# Designing a nanobody against a bacterial SnoaL-like domain-containing protein

The target, a bacterial SnoaL-like domain-containing protein: MTESDFKEWLEKYLRPQEQRSADKIKEIFAEDGVYWWGPYGEPRQGVNAIYEHHRNALSHQEDIHYSYEILATTEAYGLARFYLKIKDHNPGAPNRYEGIFMVHLNEENKCTLFEEWYNFTTVDE

The starting nanobody, numbered sequentially along its chain: EVQLVESGGGLVQAGGSLRLSCVASGIDTLSPFMAWYRQPPGNERDWVATIYYDETQYADSVKGRFTVSRDNAKNTLYLQMNSLEPEDTATYYCWDYYDNIWGQGTLVTVSS

Here is the predicted structure of the unmutated complex.
Amino acid sequence: MTESDFKEWLEKYLRPQEQRSADKIKEIFAEDGVYWWGPYGEPRQGVNAIYEHHRNALSHQEDIHYSYEILATTEAYGLARFYLKIKDHNPGAPNRYEGIFMVHLNEENKCTLFEEWYNFTTVDE
Amino acid sequence: EVQLVESGGGLVQAGGSLRLSCVASGIDTLSPFMAWYRQPPGNERDWVATIYYDETQYADSVKGRFTVSRDNAKNTLYLQMNSLEPEDTATYYCWDYYDNIWGQGTLVTVSS
């Protein structure tokens, strides 16, 4: 994939979430896409499960702001460092995240495999 | 489809101990990101503890007395509560961060 294609995909992935919308998920993930939210768990398999995962997480978040830096692109995948600031509806929940996205795109620029790793903390606001 | 069921609550005297369980169903593996909350009678729900894989965090009011743990083979999250105080009286809930699913709660009453 090119860096431009990866950046465009990331914008389609992140900016709707800043508006608390998961609606774009069904357009940018392959029907049989696989989403890993961390190691050692089971992934979300298929675009509908990926959509529900994001919708559920967004349902307790607001004031969402993502920034990112593209670290690398290869033929198969792209790597980006991300930073996330939110306000969680539940007291004590994390409100600052940083980590890595690894994103595989097919020839239609739809994600076939998404993996994320992150750390988080809670800061007083 | 994903459901959380808490158990282990009851009446205990101050200074006593209880272990709460939260069993997850509808999934093969317990979510890596779980939390315990509690709601004292007539009050808002308060954060108690978070577990993210093996990393744990605790509210100041319970630190050193409560321990959260998980058993992934049983799809169960635990809260070990020691040195209980009357102010620990509450309905205790487990929360799955990613699915945004709450259990129904289990009541803990600590008598003086």

All structures and binding changes described here were computational predictions, not experimental observations.

## Round 1

The first substitution was D to K at position 28, in the binder's CDR1, where the aspartate sat near the like-charged target E42. The variant's predicted affinity came out even with the starting design's, and it was not kept. The lysine rested against E42, but relieving the repulsion apparently mattered little.

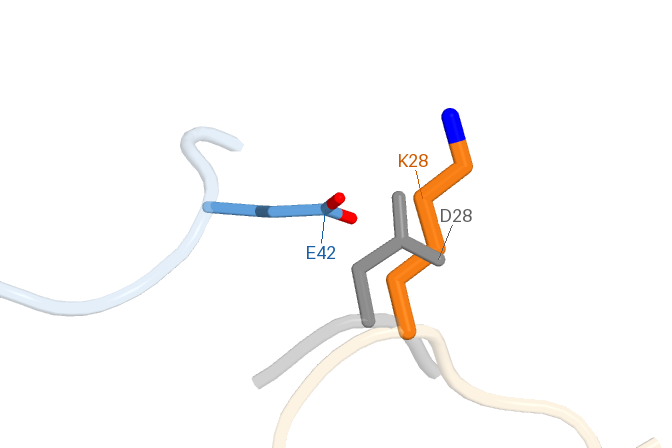
D to K at position 28 beside target E42, with the old side chain gray, the new one orange and target residues blue. Dashes in these pictures mark polar contacts in a single prediction; the discussion ignores those that don't recur across predictions.

## Round 2

Y to N at position 98, in CDR3, replaced a tyrosine that lay against target W37 and H53 and hydrogen-bonded to Y118. In the model, this looked like neither a better nor a worse binder than the starting design. The asparagine still reached W37 and H53, suggesting that the ring and its hydrogen bond were dispensable.

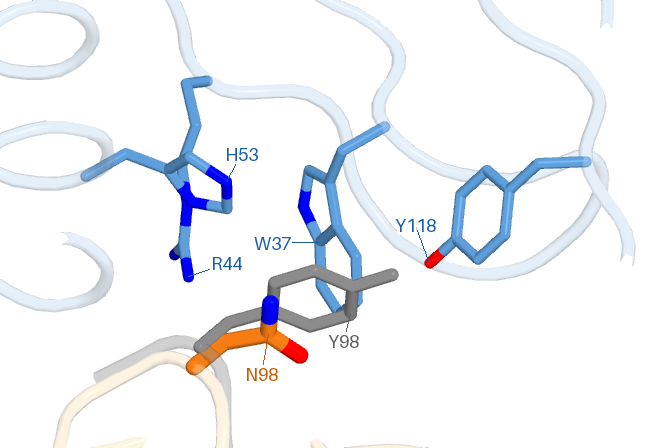
Y to N at position 98, with target W37, R44, H53 and Y118.

## Round 3

CDR1 took D to Y at position 28, T to H at 29 and P to T at 32. The first two residues had been near target E42, and the proline had packed against W37. The set was predicted to reduce affinity. H29 leaned on E42, but Y28 found no stable partner and T32 only grazed target W37 and G41. Losing the proline's rigid fit may have contributed.

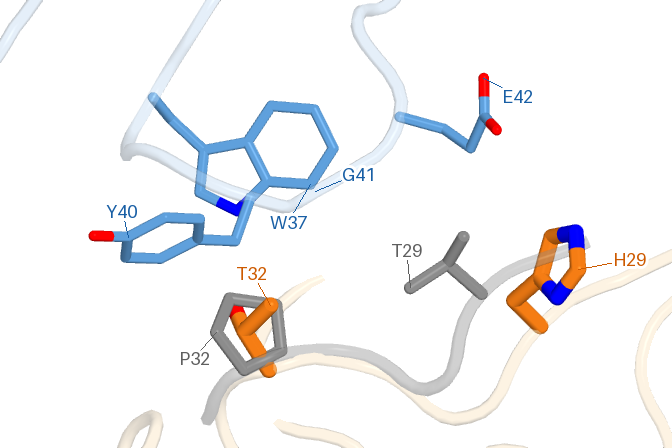
P to T at position 32 and T to H at 29, with target W37, Y40, G41 and E42.

## Round 4

D to I at position 28 removed the negative charge near target E42. Computed affinity came out level with the starting design, which remained the best design so far. The isoleucine merely brushed E42, again suggesting that this position contributed little.

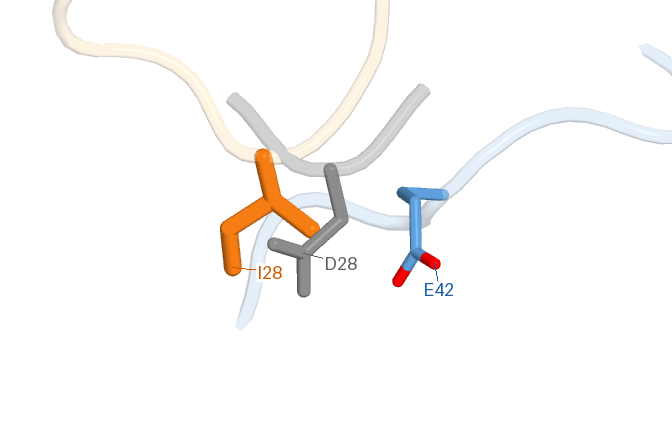
D to I at position 28, with target E42.

## Round 5

This round combined T to N at position 29, Y to S at 52 in CDR2, and Y to V at 97 in CDR3. On the target, the threonine had grazed E42, the first tyrosine had covered Y118 and F120, and the second had engaged H60, Q61 and the target's own Y97.

The variant looked like a worse binder in the prediction. N29 brushed target Y40, S52 retained only F120, and V97 kept just a backbone hydrogen bond to H60. Removing two aromatic rings probably cost more than the small adjustments nearby could recover.

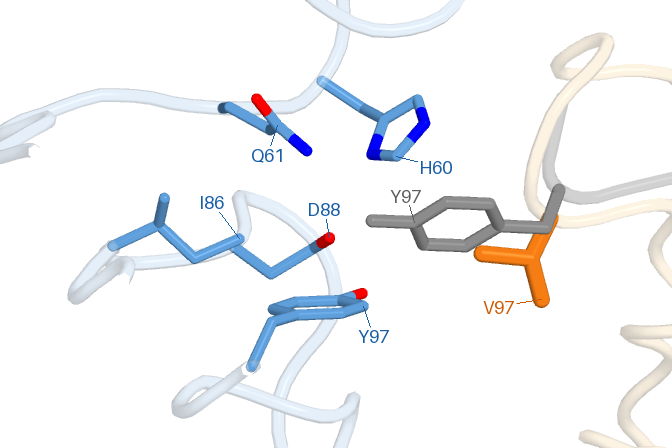
Y to V at position 97, with target H60, Q61, I86, D88 and Y97.

## Round 6

The substitutions were Y to R at position 53, Y to R at 98 and D to N at 99. Binder Y53 had rested on target G38 and P39, Y98 had contacted W37, H53 and Y118, and D99 had formed a salt bridge with R44. Together they were predicted to reduce affinity sharply. No reliable bound arrangement emerged, though adding positive charge near target R44 while removing its partner was a plausible cause.

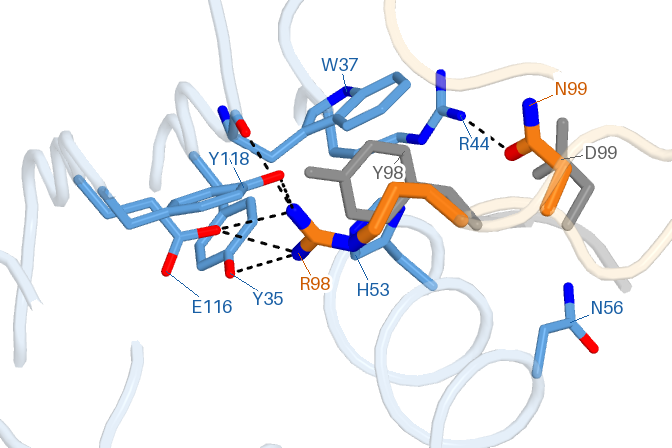
Y to R at position 98 and D to N at 99, with target residues including W37, R44, H53 and Y118.

## Round 7

F to M at position 33, in CDR1, changed a residue packed against target P94 and F120. Predicted affinity came out ahead, and this became the best design so far. Methionine touched the same residues, so the contacts did not explain the gain. Its flexible chain may have fitted this hydrophobic patch more comfortably.

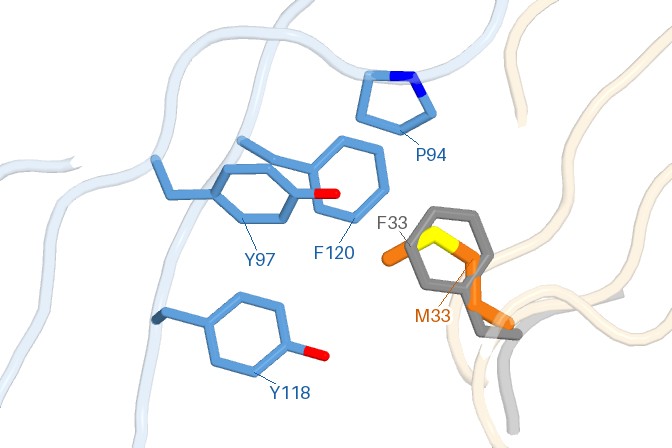
F to M at position 33, with target P94, Y97, Y118 and F120.

## Round 8

On the M33 design came D to Y at position 28, T to S at 29 and Y to S at 97. The first two residues had touched target E42, and the tyrosine had engaged target H60, Q61 and Y97.

The modelled variant looked like a far worse binder. Y28 had no lasting contact, S29 shifted to target G41, and S97 kept only the backbone bond to H60. Despite new contacts elsewhere, the missing ring at 97 was a likely culprit, as in round 5, though neither round isolated it.

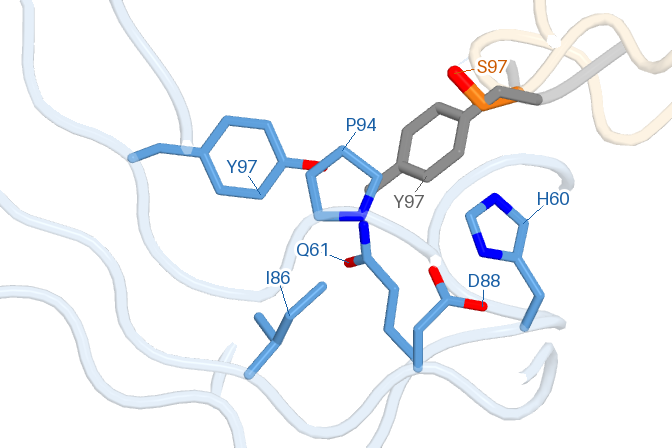
Y to S at position 97, with target residues including H60, Q61, P94 and Y97.

## Round 9

Y to G at position 53 removed a CDR2 side chain lying across target G38, P39 and Y40. The substitution was predicted to enhance affinity and was carried forward. Glycine hardly touched the target, but binder P32 settled onto G38 and P39, and binder T29 hydrogen-bonded to the backbone of E42. The tyrosine had probably kept CDR1 from seating against this loop.

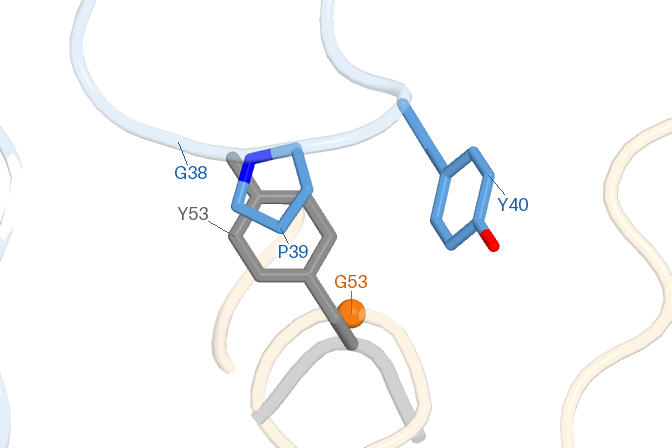
Y to G at position 53, with target G38, P39 and Y40.

## Round 10

This round made G to N at position 53, W to D at 95 and Y to R at 97. The glycine had skimmed target P39 and Y40, the tryptophan had packed against H60, N90 and A93, and the tyrosine had contacted target H60, Q61, P94 and Y97. Computed affinity fell far behind the best design so far. The model found no convincing complex, perhaps because charged side chains could not replace two broad CDR3 rings.

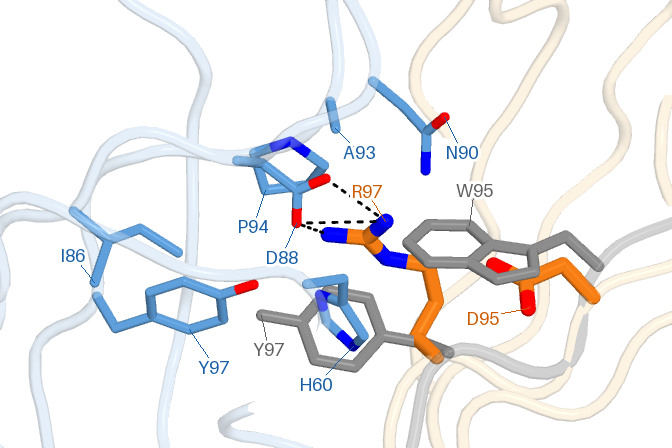
Y to R at position 97 and W to D at 95, with target residues including H60, N90, A93, P94 and Y97.

## Round 11

T to A at position 50 shortened a CDR2 residue that touched target F120. This looked like a worse binder in the model. Alanine made no consistent contact, and binder P32 slipped from target G38 and P39 toward Y40. The threonine's hold on F120 may have helped position the neighboring loops.

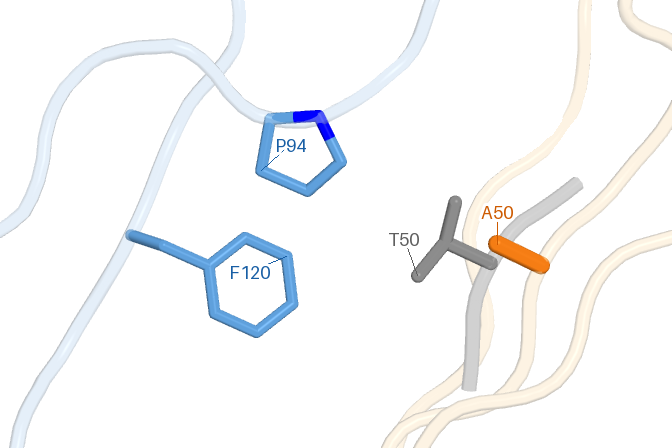
T to A at position 50, with target P94 and F120.

## Round 12

The substitutions were T to E at position 29, G to E at 53 and D to Y at 99. These residues had respectively bonded to the backbone of target E42, skimmed P39 and Y40, and paired with R44.

The combination was predicted to be strongly affinity-reducing. E29 kept the backbone bond and E53 met target Y40, but Y99 only grazed R44 and N56, and binder P32 lost G38, P39 and G41. The broken salt bridge and renewed bulk at 53 probably both hurt.

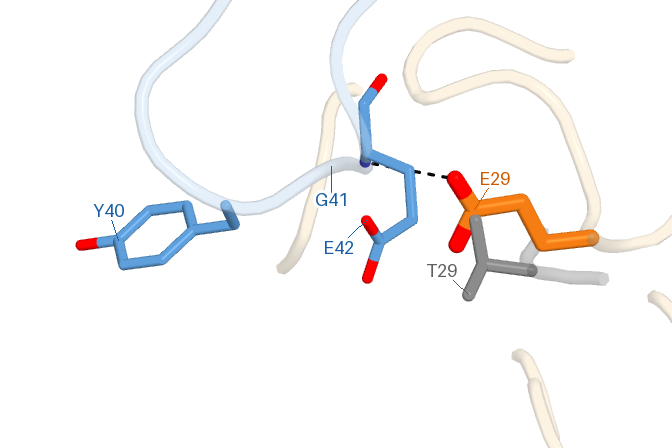
T to E at position 29, with target Y40, G41 and E42.

## Round 13

Q to L at position 57, in CDR2, replaced a glutamine that rested on target F120 and hydrogen-bonded to its backbone. Predicted affinity came out even, so the glutamine stayed. Leucine kept the packing without the bond, which was either minor or offset by a more hydrophobic contact.

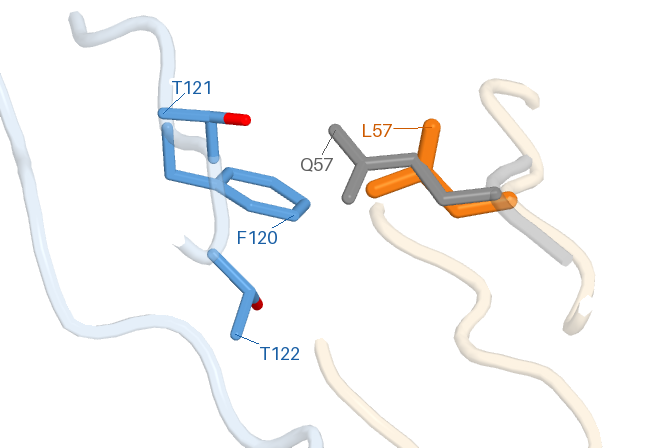
Q to L at position 57, with target F120, T121 and T122.

## Round 14

This round joined T to R at position 29, Y to H at 98 and N to T at 100. Binder T29 had held target E42, Y98 had contacted W37, H53, A57 and Y118, and N100 had hydrogen-bonded to S59 while touching H60. The prediction made this look like a much worse binder. With no dependable bound structure, the loss could not be traced to any one substitution.

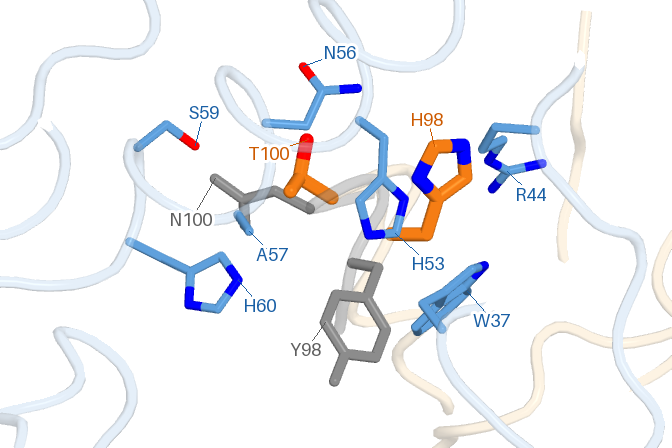
Y to H at position 98 and N to T at 100, with target residues including W37, H53, A57, S59 and H60.

## Round 15

Next came P to V at position 32, Y to I at 52 and D to I at 54. The proline had lain along target W37, G38, P39 and G41, the tyrosine had spanned G38, P39, Y118 and F120, and the aspartate had hydrogen-bonded to Y40.

The predicted effect was a large reduction in affinity. V32 lost target G41, I52 lost G38 and P39, and I54 touched Y40 without a hydrogen bond. Binder T29, M33 and Y97 also shed contacts, suggesting that these branched hydrophobic residues loosened the wider fit.

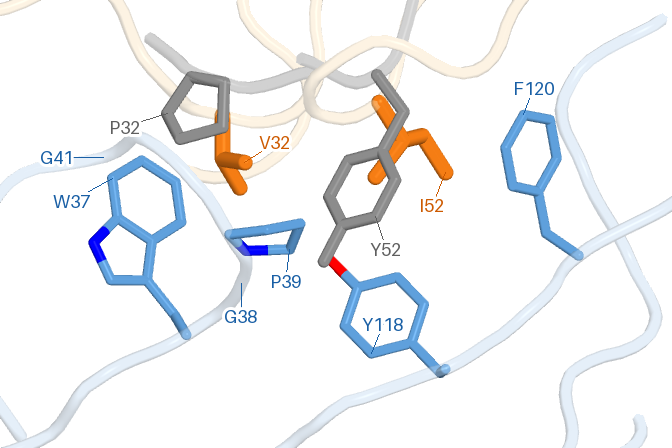
P to V at position 32 and Y to I at 52, with target W37, G38, P39, G41, Y118 and F120.

## Round 16

The substitutions were D to T at position 28, S to P at 31 and Y to D at 98. D28 had by now no regular contact, S31 had touched target W37, and Y98 had met W37, H53, A57 and Y118. Computed affinity came out ahead of the best design so far, and all three were kept.

T28 brushed target E42, and P31 made no steady contact. D98 gave up Y118 but hydrogen-bonded to W37, retaining H53 and a backbone bond with A57. Binder T29 and Y52 gained hydrogen bonds to the backbone of target Y40 and W37, respectively. The acid may have suited nearby target R44, and proline may have stiffened CDR1, but neither was tested alone.

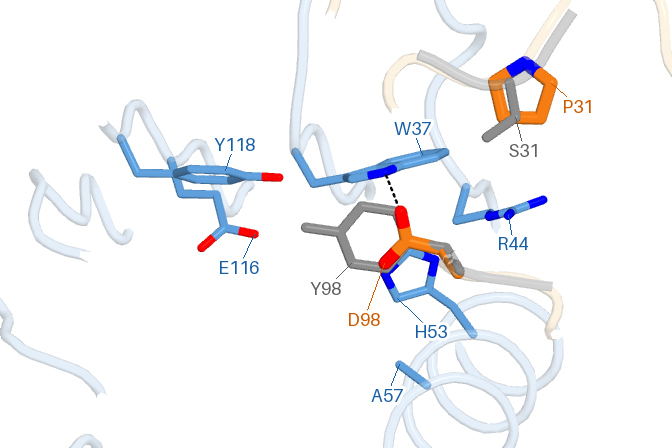
Y to D at position 98 and S to P at 31, with target residues including W37, R44, H53 and A57.

## Round 17

G to T at position 53 added a side chain where glycine had skimmed target P39 and Y40. The modelled variant looked like a worse binder than the best design so far. Threonine packed against target G38, P39 and Y40, but binder T29 lost its bond to Y40 and P32 lost P39. As in round 9, a side chain here seemed to compete with CDR1.

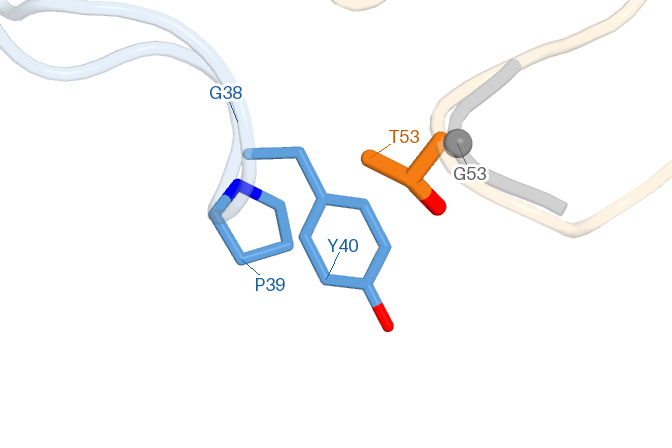
G to T at position 53, with target G38, P39 and Y40.

## Round 18

D to Q at position 99 neutralized the partner of target R44. The substitution was predicted to reduce affinity. Glutamine only grazed target R44 and N56, so the lost salt bridge was the likely reason.

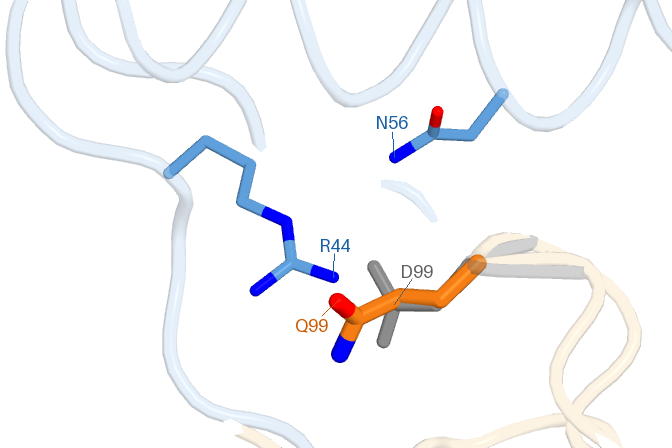
D to Q at position 99, with target R44 and N56.

## The best design and what the target wants

The best design came from round 16. It carried T28, P31, M33, G53 and D98, and was predicted to bind far better than the starting nanobody.

Its sequence: EVQLVESGGGLVQAGGSLRLSCVASGITTLPPMMAWYRQPPGNERDWVATIYGDETQYADSVKGRFTVSRDNAKNTLYLQMNSLEPEDTATYYCWDYDDNIWGQGTLVTVSS

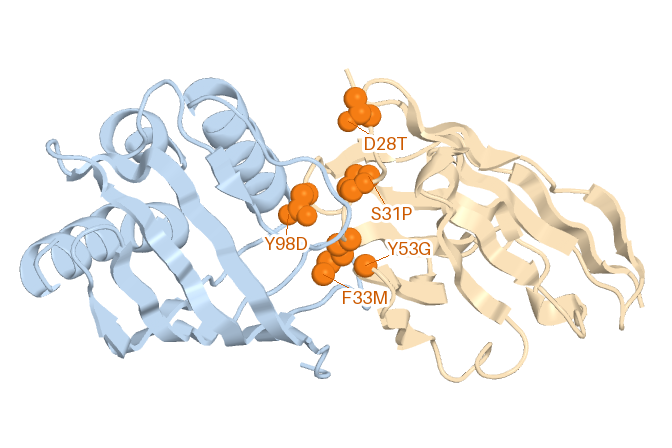
The whole final complex, with the target pale blue, the binder pale orange and side chains that differ from the start as orange spheres.

The predictions favored leaving room at the target's W37 to E42 loop. Glycine at binder position 53 appeared to let T29 and P32 settle there, with D54 bonding to target Y40. Around target F120, they favored flexible, hydrophobic M33, the methyl-bearing T50 and aromatic Y52. Position 57 accepted glutamine or leucine, and position 28 tolerated varied chemistry.

In CDR3, the predictions favored an acid at 99 for target R44, while a small polar residue sufficed at 98. Aromatic W95 and Y97 packed around target H60, and N100 bonded to S59, though these were only changed in combinations. Framework Y37, W47 and W102 contacted the target's N90 to G92 stretch and went untested.

The changes the predictions most clearly discouraged were adding bulk at 53, trimming 50 to alanine and neutralizing 99. Every combination that removed P32 or a ring at 52, 95 or 97 also fared worse.